# A nanobody against a hemerythrin-like protein

The target was a hemerythrin-like domain-containing protein from Bacteroidota, or possibly one domain of it. The site was largely helical, with an acidic stretch beside a patch of aromatic, polar and basic side chains.

Target sequence: MNRTPIRRHPSLVALSKDHHFGLLLCWKIRTGFNRGISPGRMQNYVQYYFSEHLFDHFAWEERMVFTLLDEQDPLIKKALSQHRKLRKLYNQLESKPEKCEVSLGLIEELLENHIRFEERELFNHIQEVCSEAALDKLGNEINNEHISFKDEWNDVFWDKKK

Starting nanobody, numbered sequentially along the chain: QVQLVESGGGLVQAEGSLRLSCLVSGDLFRDNAVGWYRQAPGKQREFVARIYGDSLTFYADSVRGRFTISKDNSKKTLYLQMGSLQPEDTAVYYCRLQAFDSYWGQGTQVTVSS

Co-folded model of the target and the binder:
């Protein structure tokens, strides 16, 4: 039995809620592919999600969360590498329209792997090794600065249709 | 309640061929992405091929042109036809079904000797 009950420290709960929307994006891309939705419709949503939410989420993590650990920590290096690869794939989505399907497929694979890695490995590690005072300070910064994603997209291509 | 069972692995000489099968129980097979991943010793698990719906396929660059993914919805079976095998293809191959959550098989060993 590999069930690991994970109790997210209150200071990280807002970021974990952000991660749910990221997993939902991955599911929306897969659903679009499964239903034969035009890549352009999916691309438009992915660009909306990245520009309105994901890049801010990454920047916030890099400034406030990843700095809780040594910059040489293998988990921090992996998270930063995945952030860089996702930024590169986003740029490719814009600059190489002929590769739209490939870029979308790579984005959904990498983003899901990244979120699962952060939840299952990185955030668990941070909760275990960082002092309660450091985590409380992080929680105060989140209360002052973090903005929850509000998805206002109208073209709900992932919704079931009659 | 999804179970995935891989078969068809084994030992093969370079330039040889193998066909992997993955039998998927439950109702999720038809409408969700299914694919193959592999993990070589000492390496991270990597994407090999995926099929969305009935016919949209994606391949890792390292296997494009040599491997073919396909599925049979009536048999709830995913296939990977592997040709022109090289020692670098040696790995445990895993079947994956991707609904909102992912479901993984136990893996089947493919060993390519020079």
């Amino acid at each position: 039995m590999n069930r690991t009950p994970i109790r997210r420290h209150p200071s990280l709960v807002a970021l974990s809620k952000d991660h749910h929307f990221g997993l939902l994006l991955c599911w929306k891309i897969r659903t679009g592919f499964n239903r034969g939705i035009s890549p352009g419709r999916m691309q438009n949503y992915v660009q909306y999600y990245f520009s309105e939410h994901l890049f801010d989420h990454f920047a916030w993590e890099e400034r406030m969360v990843f700095t809780l650990l040594d910059e040489q920590d293998p988990l921090i290096k992996k998270a930063l590498s995945q952030h860089r690869k996702l930024r590169k794939l986003y740029n490719q989505l814009e600059s190489k329209p002929e590769k739209c399907e490939v870029s979308l497929g790579l984005i959904e694979e990498l983003l899901e792997n990244h979120i699962r890695f952060e939840e299952r490995e990185l955030f668990n590690h941070i909760q275990e090794v960082c002092s309660e005072a450091a985590l409380d300070k992080l929680g105060n910064e989140i209360n002052n600065e973090h903005i929850s994603f509000k998805d206002e997209w109208n073209d709900v291509f992932w919704d079931k249709k009659k | 309640q999804v179970q995935l069972v891989e078969s068809g692995g084994g030992l093969v000489q370079a330039e040889g061929s193998l066909r992997l099968s993955c039998l998927v129980s439950g109702d999720l097979f038809r409408d969700n992405a299914v694919g193959w991943y592999r993990q070589a010793p000492g390496k991270q698990r990597e994407f090999v091929a995926r099929i969305y719906g009935d016919s949209l396929t994606f391949y890792a660059d390292s296997v494009r042109g040599r491997f073919t993914i396909s599925k049979d919805n009536s048999k709830k079976t995913l296939y990977l036809q592997m040709g022109s095998l090289q020692p670098e293809d040696t790995a445990v191959y895993y079947c994956r079904l991707q609904a909102f959550d992912s479901y993984w098989g136990q893996g089947t060993q493919v060993t390519v000797s020079s």

Every structure here, and every gain, loss or tie, was estimated by computation rather than measured.

At the start, the binder's Tyr37, Arg50 and Arg96 converged on the target's Glu109. Its Tyr52 lay against target Arg30, Phe33 and Asn34 and hydrogen-bonded to Glu108. Each variant was built on the best design so far and compared with it.

## Along the acidic helix

The binder mutations R50S in CDR2 and R96G in CDR3 together made the nanobody far less likely to bind, by the model. Both arginines had formed salt bridges with target Glu109, and Arg96 another with Glu112. Without them, no reliable pose emerged. The acidic patch probably needed positive partners, though the two losses could not be separated. The starting design stayed.

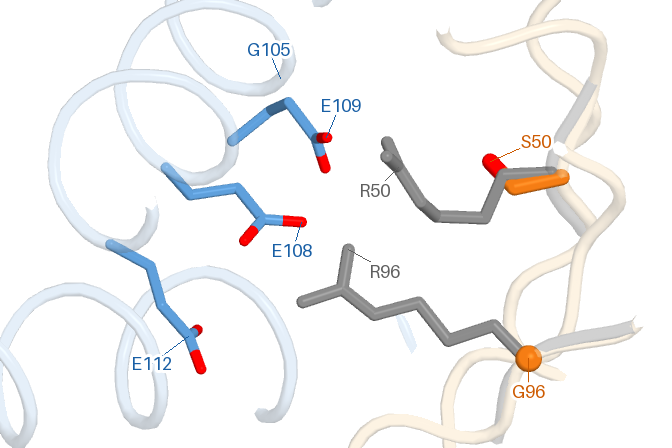
R50S and R96G, laid onto the earlier pose near target Glu108, Glu109 and Glu112, with old side chains gray, new ones orange and target residues blue. Throughout, dashed lines are the polar contacts of just the one model drawn; the text follows the consensus of the predictions, so the two can differ.

R50K on its own was predicted to strengthen binding greatly, and became the best design so far. Arginine had paired with target Glu109, while lysine paired with both Glu108 and Glu109. Its compact charged tip may have fitted this spot better than arginine's broad, flat one.

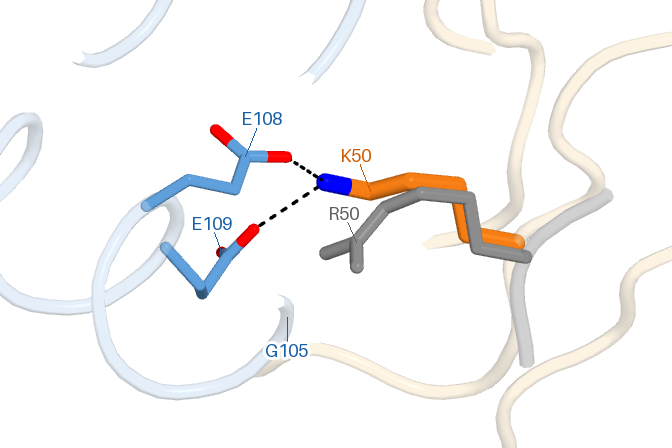
R50K with target Gly105, Glu108 and Glu109.

Adding R30S in CDR1 and F58L in CDR2 was predicted to boost binding, and both were carried forward. The binder's residue 30 had no lasting contact in either form. Phe58 had rested on target Glu101, Val102 and Gly105, whereas Leu58 covered Val102, Gly105 and Leu106, a plausible match for a branched hydrophobic side chain. The binder's Gln44 also gained a hydrogen bond to target Lys78, while its Tyr52 and Leu56 picked up packing. Neither mutation could be credited alone.

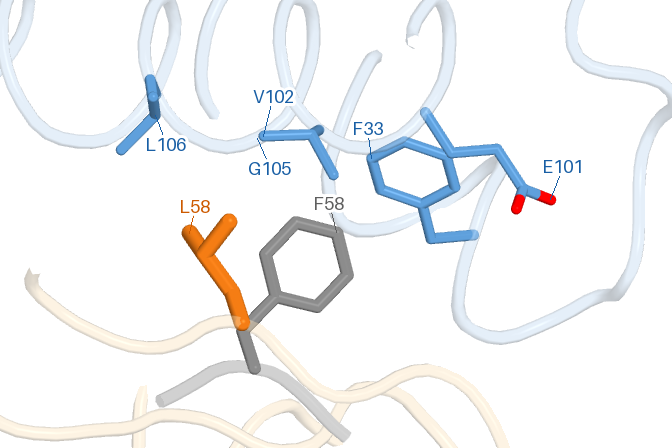
F58L with target Glu101, Val102, Gly105 and Leu106.

## CDR2 and the periphery

Y52M with G53T, both in CDR2, was predicted to weaken binding sharply and was dropped. Methionine still touched target Arg30 and Phe33 but lost tyrosine's packing and hydrogen bond with Glu108. Threonine leaned on Phe33, while glycine's backbone hydrogen bond to Asn34 disappeared. New contacts from the binder's Leu56 and Gln98 apparently did not make up for those losses.

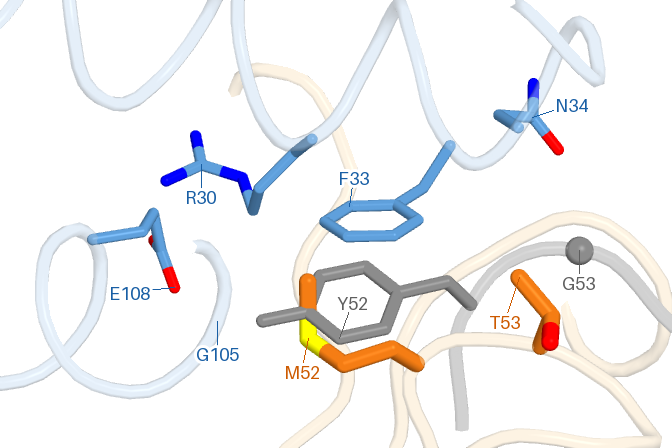
Y52M and G53T with target Arg30, Phe33, Asn34 and Glu108.

With Y52N alone, the model rated the nanobody much less likely to bind, so tyrosine stayed. This variant had no dependable pose. Asparagine can form hydrogen bonds, but it was presumably too short to replace a ring that lay on target Arg30 and Phe33 while reaching Glu108.

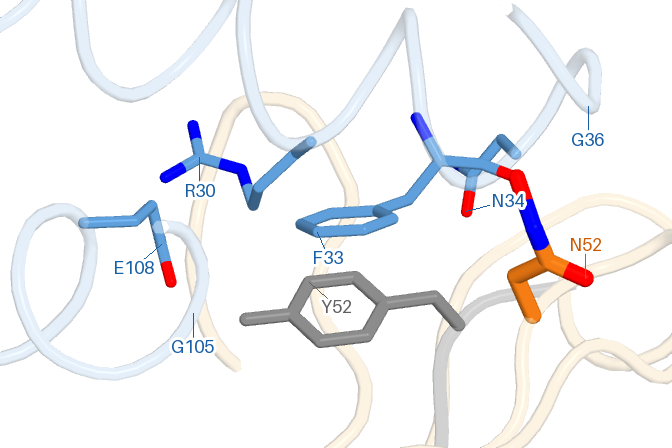
Y52N with target Arg30, Phe33, Asn34 and Glu108.

S55G, further along CDR2, left predicted binding about the same and was not adopted. Neither serine nor glycine held a contact with the target. Nearby, the binder's Asp54 settled against target Phe33 and Gly36, its Ala33 gained a backbone hydrogen bond to Asn34, and its Tyr52 lost packing on Glu108, with no clear net effect.

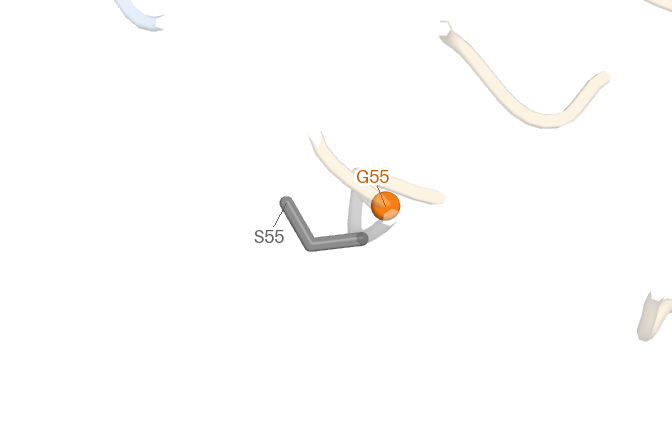
S55G, with no target residue close enough to draw.

Y103N in CDR3 also made little difference to predicted binding, and the best design so far stood. Neither side chain engaged the target steadily, which probably explained why a large ring could be traded for a small amide.

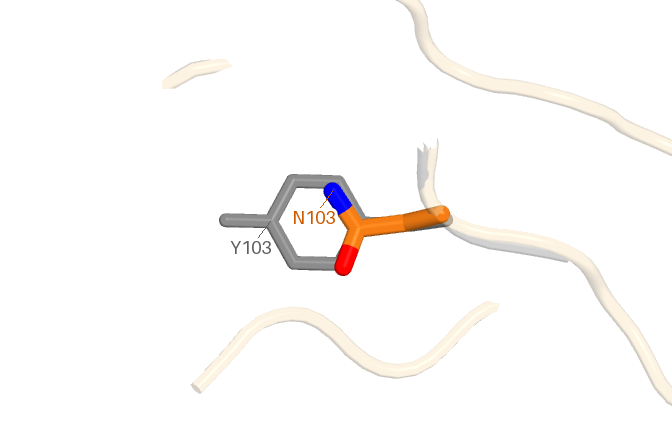
Y103N, with no target residue near enough to show.

## Charged positions and CDR1

K50R, restoring the original CDR2 residue, was predicted to diminish binding greatly, and lysine was retained. This time arginine formed salt bridges with both target Glu108 and Glu109, just as lysine did. The contacts therefore did not explain the gap, and the second bridge could not by itself account for lysine's earlier advantage. Shape may have mattered as well as charge.

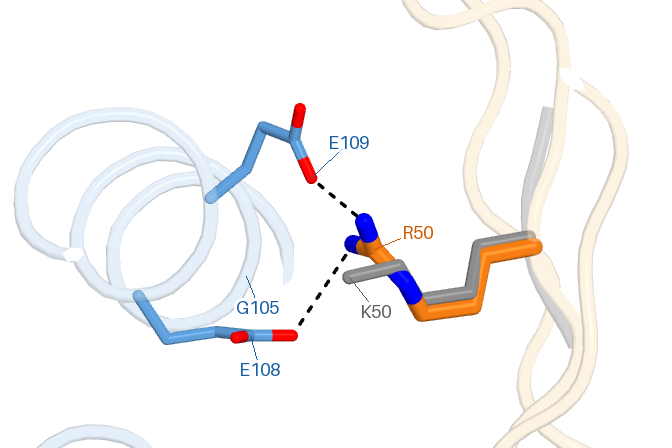
K50R with target Gly105, Glu108 and Glu109.

Pairing D31L in CDR1 with R96L in CDR3 made binding far less likely, by the model, and the pair was rejected. Residue 31 kept its hydrogen bond to target Asn34, which came from the backbone. Leu96 lost arginine's salt bridge with Glu112 and made no steady contact in return. That loss was the likelier cause, although it was not isolated.

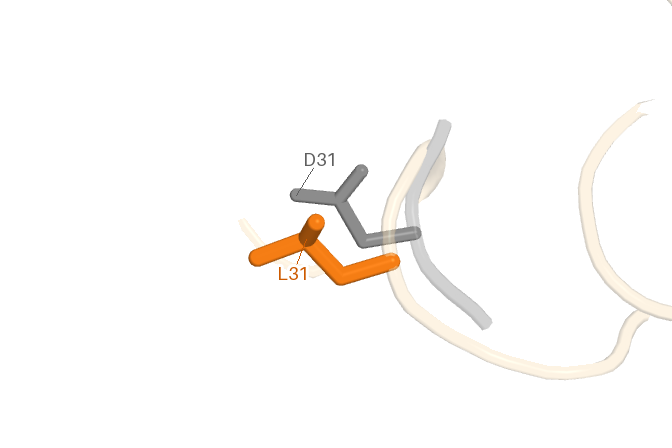
D31L, with no target residue close enough to draw.

A33N in CDR1 was predicted to weaken binding, so alanine remained. It had only grazed target Arg30 and Asn34, whereas asparagine hydrogen-bonded to Asn34. The binder's Lys50 gained packing on Glu109, but its Ala99 lost a backbone hydrogen bond to target Arg30. The larger side chain may have disturbed its surroundings more than its new bond repaid.

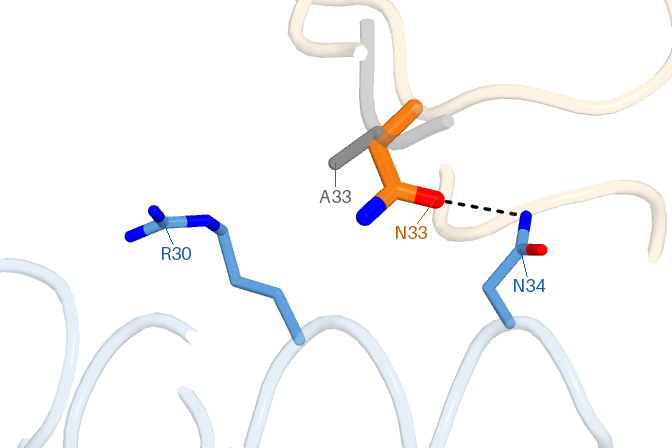
A33N with target Arg30 and Asn34.

## The loops around the target's Phe33 and Asn34

D54T with S55G in CDR2 was more likely to bind, by the model, and became the best design so far. Asp54 had lacked a stable contact, but threonine hydrogen-bonded to the backbone of target Phe33 and packed against Asn34 and Arg35. Gly55 stayed out of contact. The gain came although the binder's Tyr52, Ala99 and Phe100 each lost an interaction. Since S55G alone had been neutral, threonine, with both a hydroxyl and a methyl group, probably supplied the benefit, perhaps helped by its flexible neighbour.

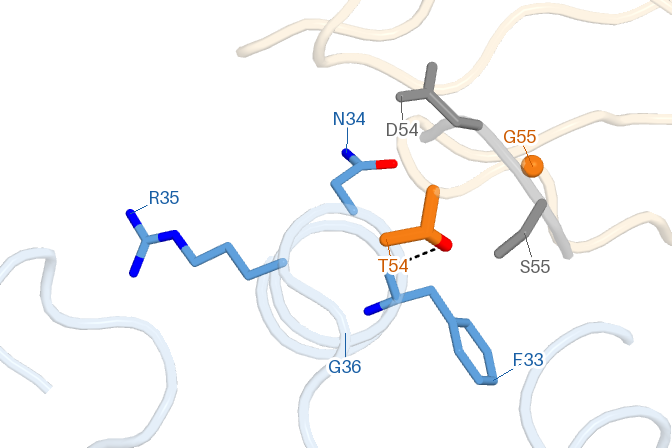
D54T and S55G with target Phe33, Asn34, Arg35 and Gly36.

Y52W plus G53S in the same loop was predicted to diminish binding and was set aside. Tryptophan lay on target Phe33 and Gly105, giving up tyrosine's contact with Arg30 and its hydrogen bond to Glu108. Serine added a hydrogen bond and packing at Asn34, but the binder's Thr54 lost its bond to Phe33. The bulkier pair may have shifted the loop.

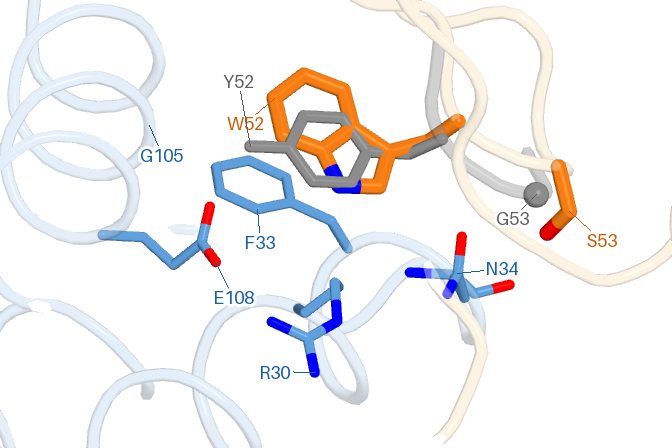
Y52W and G53S with target Arg30, Phe33, Asn34, Gly105 and Glu108.

For Y52S, the prediction was weaker binding, and tyrosine again stayed. Serine touched only target Phe33, losing both Arg30 and the hydrogen bond to Glu108. A hydroxyl was apparently not enough without the ring that carried it across the interface.

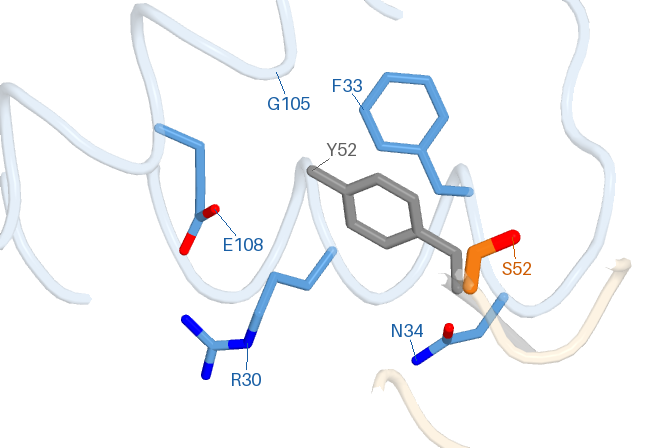
Y52S with target Arg30, Phe33 and Glu108.

Combining G53A and L58E in CDR2 was predicted to weaken binding markedly, and neither was kept. Alanine preserved the backbone bond to target Asn34 and added packing there. Glutamate still touched Gly105 and hydrogen-bonded to the backbone of Leu106, but gave up leucine's packing on Val102 and Leu106 and brought a negative charge near Glu108. The binder's Tyr52 also lost its bond to Glu108. Repulsion and lost hydrophobic contact plausibly outweighed the contacts regained in CDR3, though alanine's share was unknown.

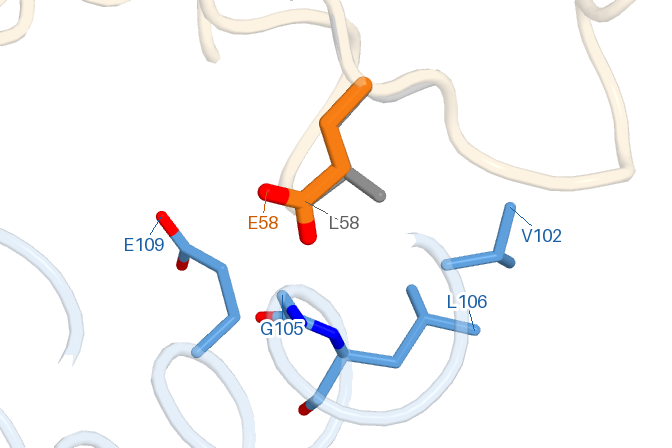
L58E with target Val102, Gly105, Leu106 and Glu109.

D31H in CDR1 with T54Q in CDR2 left the nanobody about as likely to bind, by the model, so the best design so far was unchanged. Histidine, like aspartate, only brushed target Asn34. Glutamine packed on Asn34 and Arg35 as threonine had, and hydrogen-bonded to the backbone of Asn34 instead of Phe33. Either neutral polar side chain seemed able to serve.

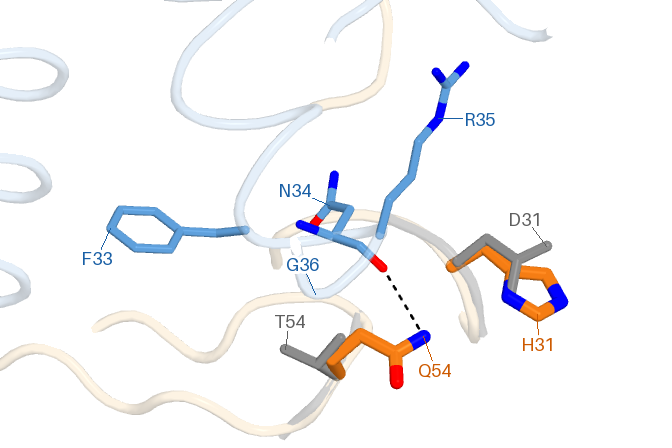
T54Q and D31H with target Phe33, Asn34, Arg35 and Gly36.

N32P in CDR1 and A99P in CDR3 were together predicted to diminish binding and were discarded. Residue 32 stayed at the fringe of target Asn34. Pro99 made a backbone hydrogen bond to target Arg30 that alanine had by then lost, and the binder's Arg96 and Phe100 gained contacts too. These changes did not explain the decline, though the rigid prolines may have strained the loops.

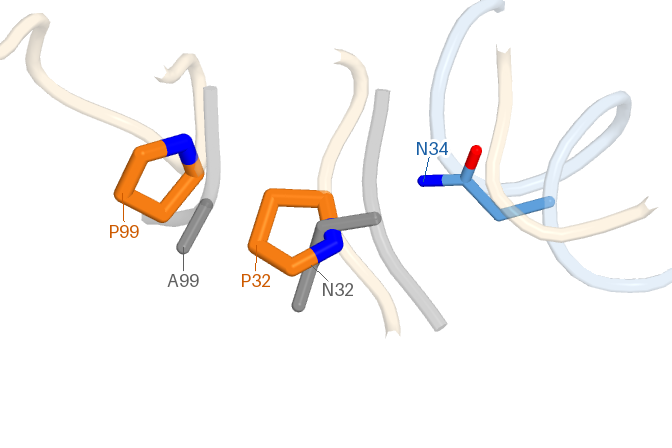
A99P and N32P with target Asn34.

## The whole interface

The best design overall carried R30S, R50K, D54T, S55G and F58L. By the model, it was far more likely to bind than the starting nanobody, and its interface was predicted with confidence.

Final sequence: QVQLVESGGGLVQAEGSLRLSCLVSGDLFSDNAVGWYRQAPGKQREFVAKIYGTGLTLYADSVRGRFTISKDNSKKTLYLQMGSLQPEDTAVYYCRLQAFDSYWGQGTQVTVSS

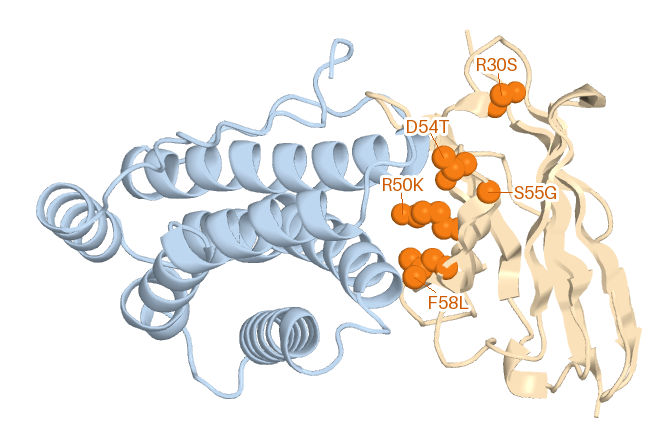
The final complex, target pale blue and binder pale orange, with side chains that differ from the start as orange spheres.

For this target, the predictions favored positive charge against the acidic helix: lysine rather than arginine at binder position 50, facing Glu108 and Glu109, and Arg96 facing Glu112. The binder's Tyr37, Phe47 and Gln98 supported these contacts, while its Gln44 reached target Lys78.

They also favored tyrosine at 52, spanning target Arg30, Phe33 and Glu108. Glycine at 53 and a neutral polar residue at 54, threonine or glutamine, suited the target's Phe33 to Arg35 stretch. Leucines at 56 and 58 supplied packing, the latter on target Val102, Gly105 and Leu106. Binder positions 55 and 103 tolerated the changes tried.

The predictions argued against replacing the binder's Tyr52 or swapping its Ala33 for asparagine. On the less direct evidence of paired mutations, they also disfavored removing the charges at 50 and 96, enlarging Gly53, placing an acid at 58, and putting prolines at 32 and 99.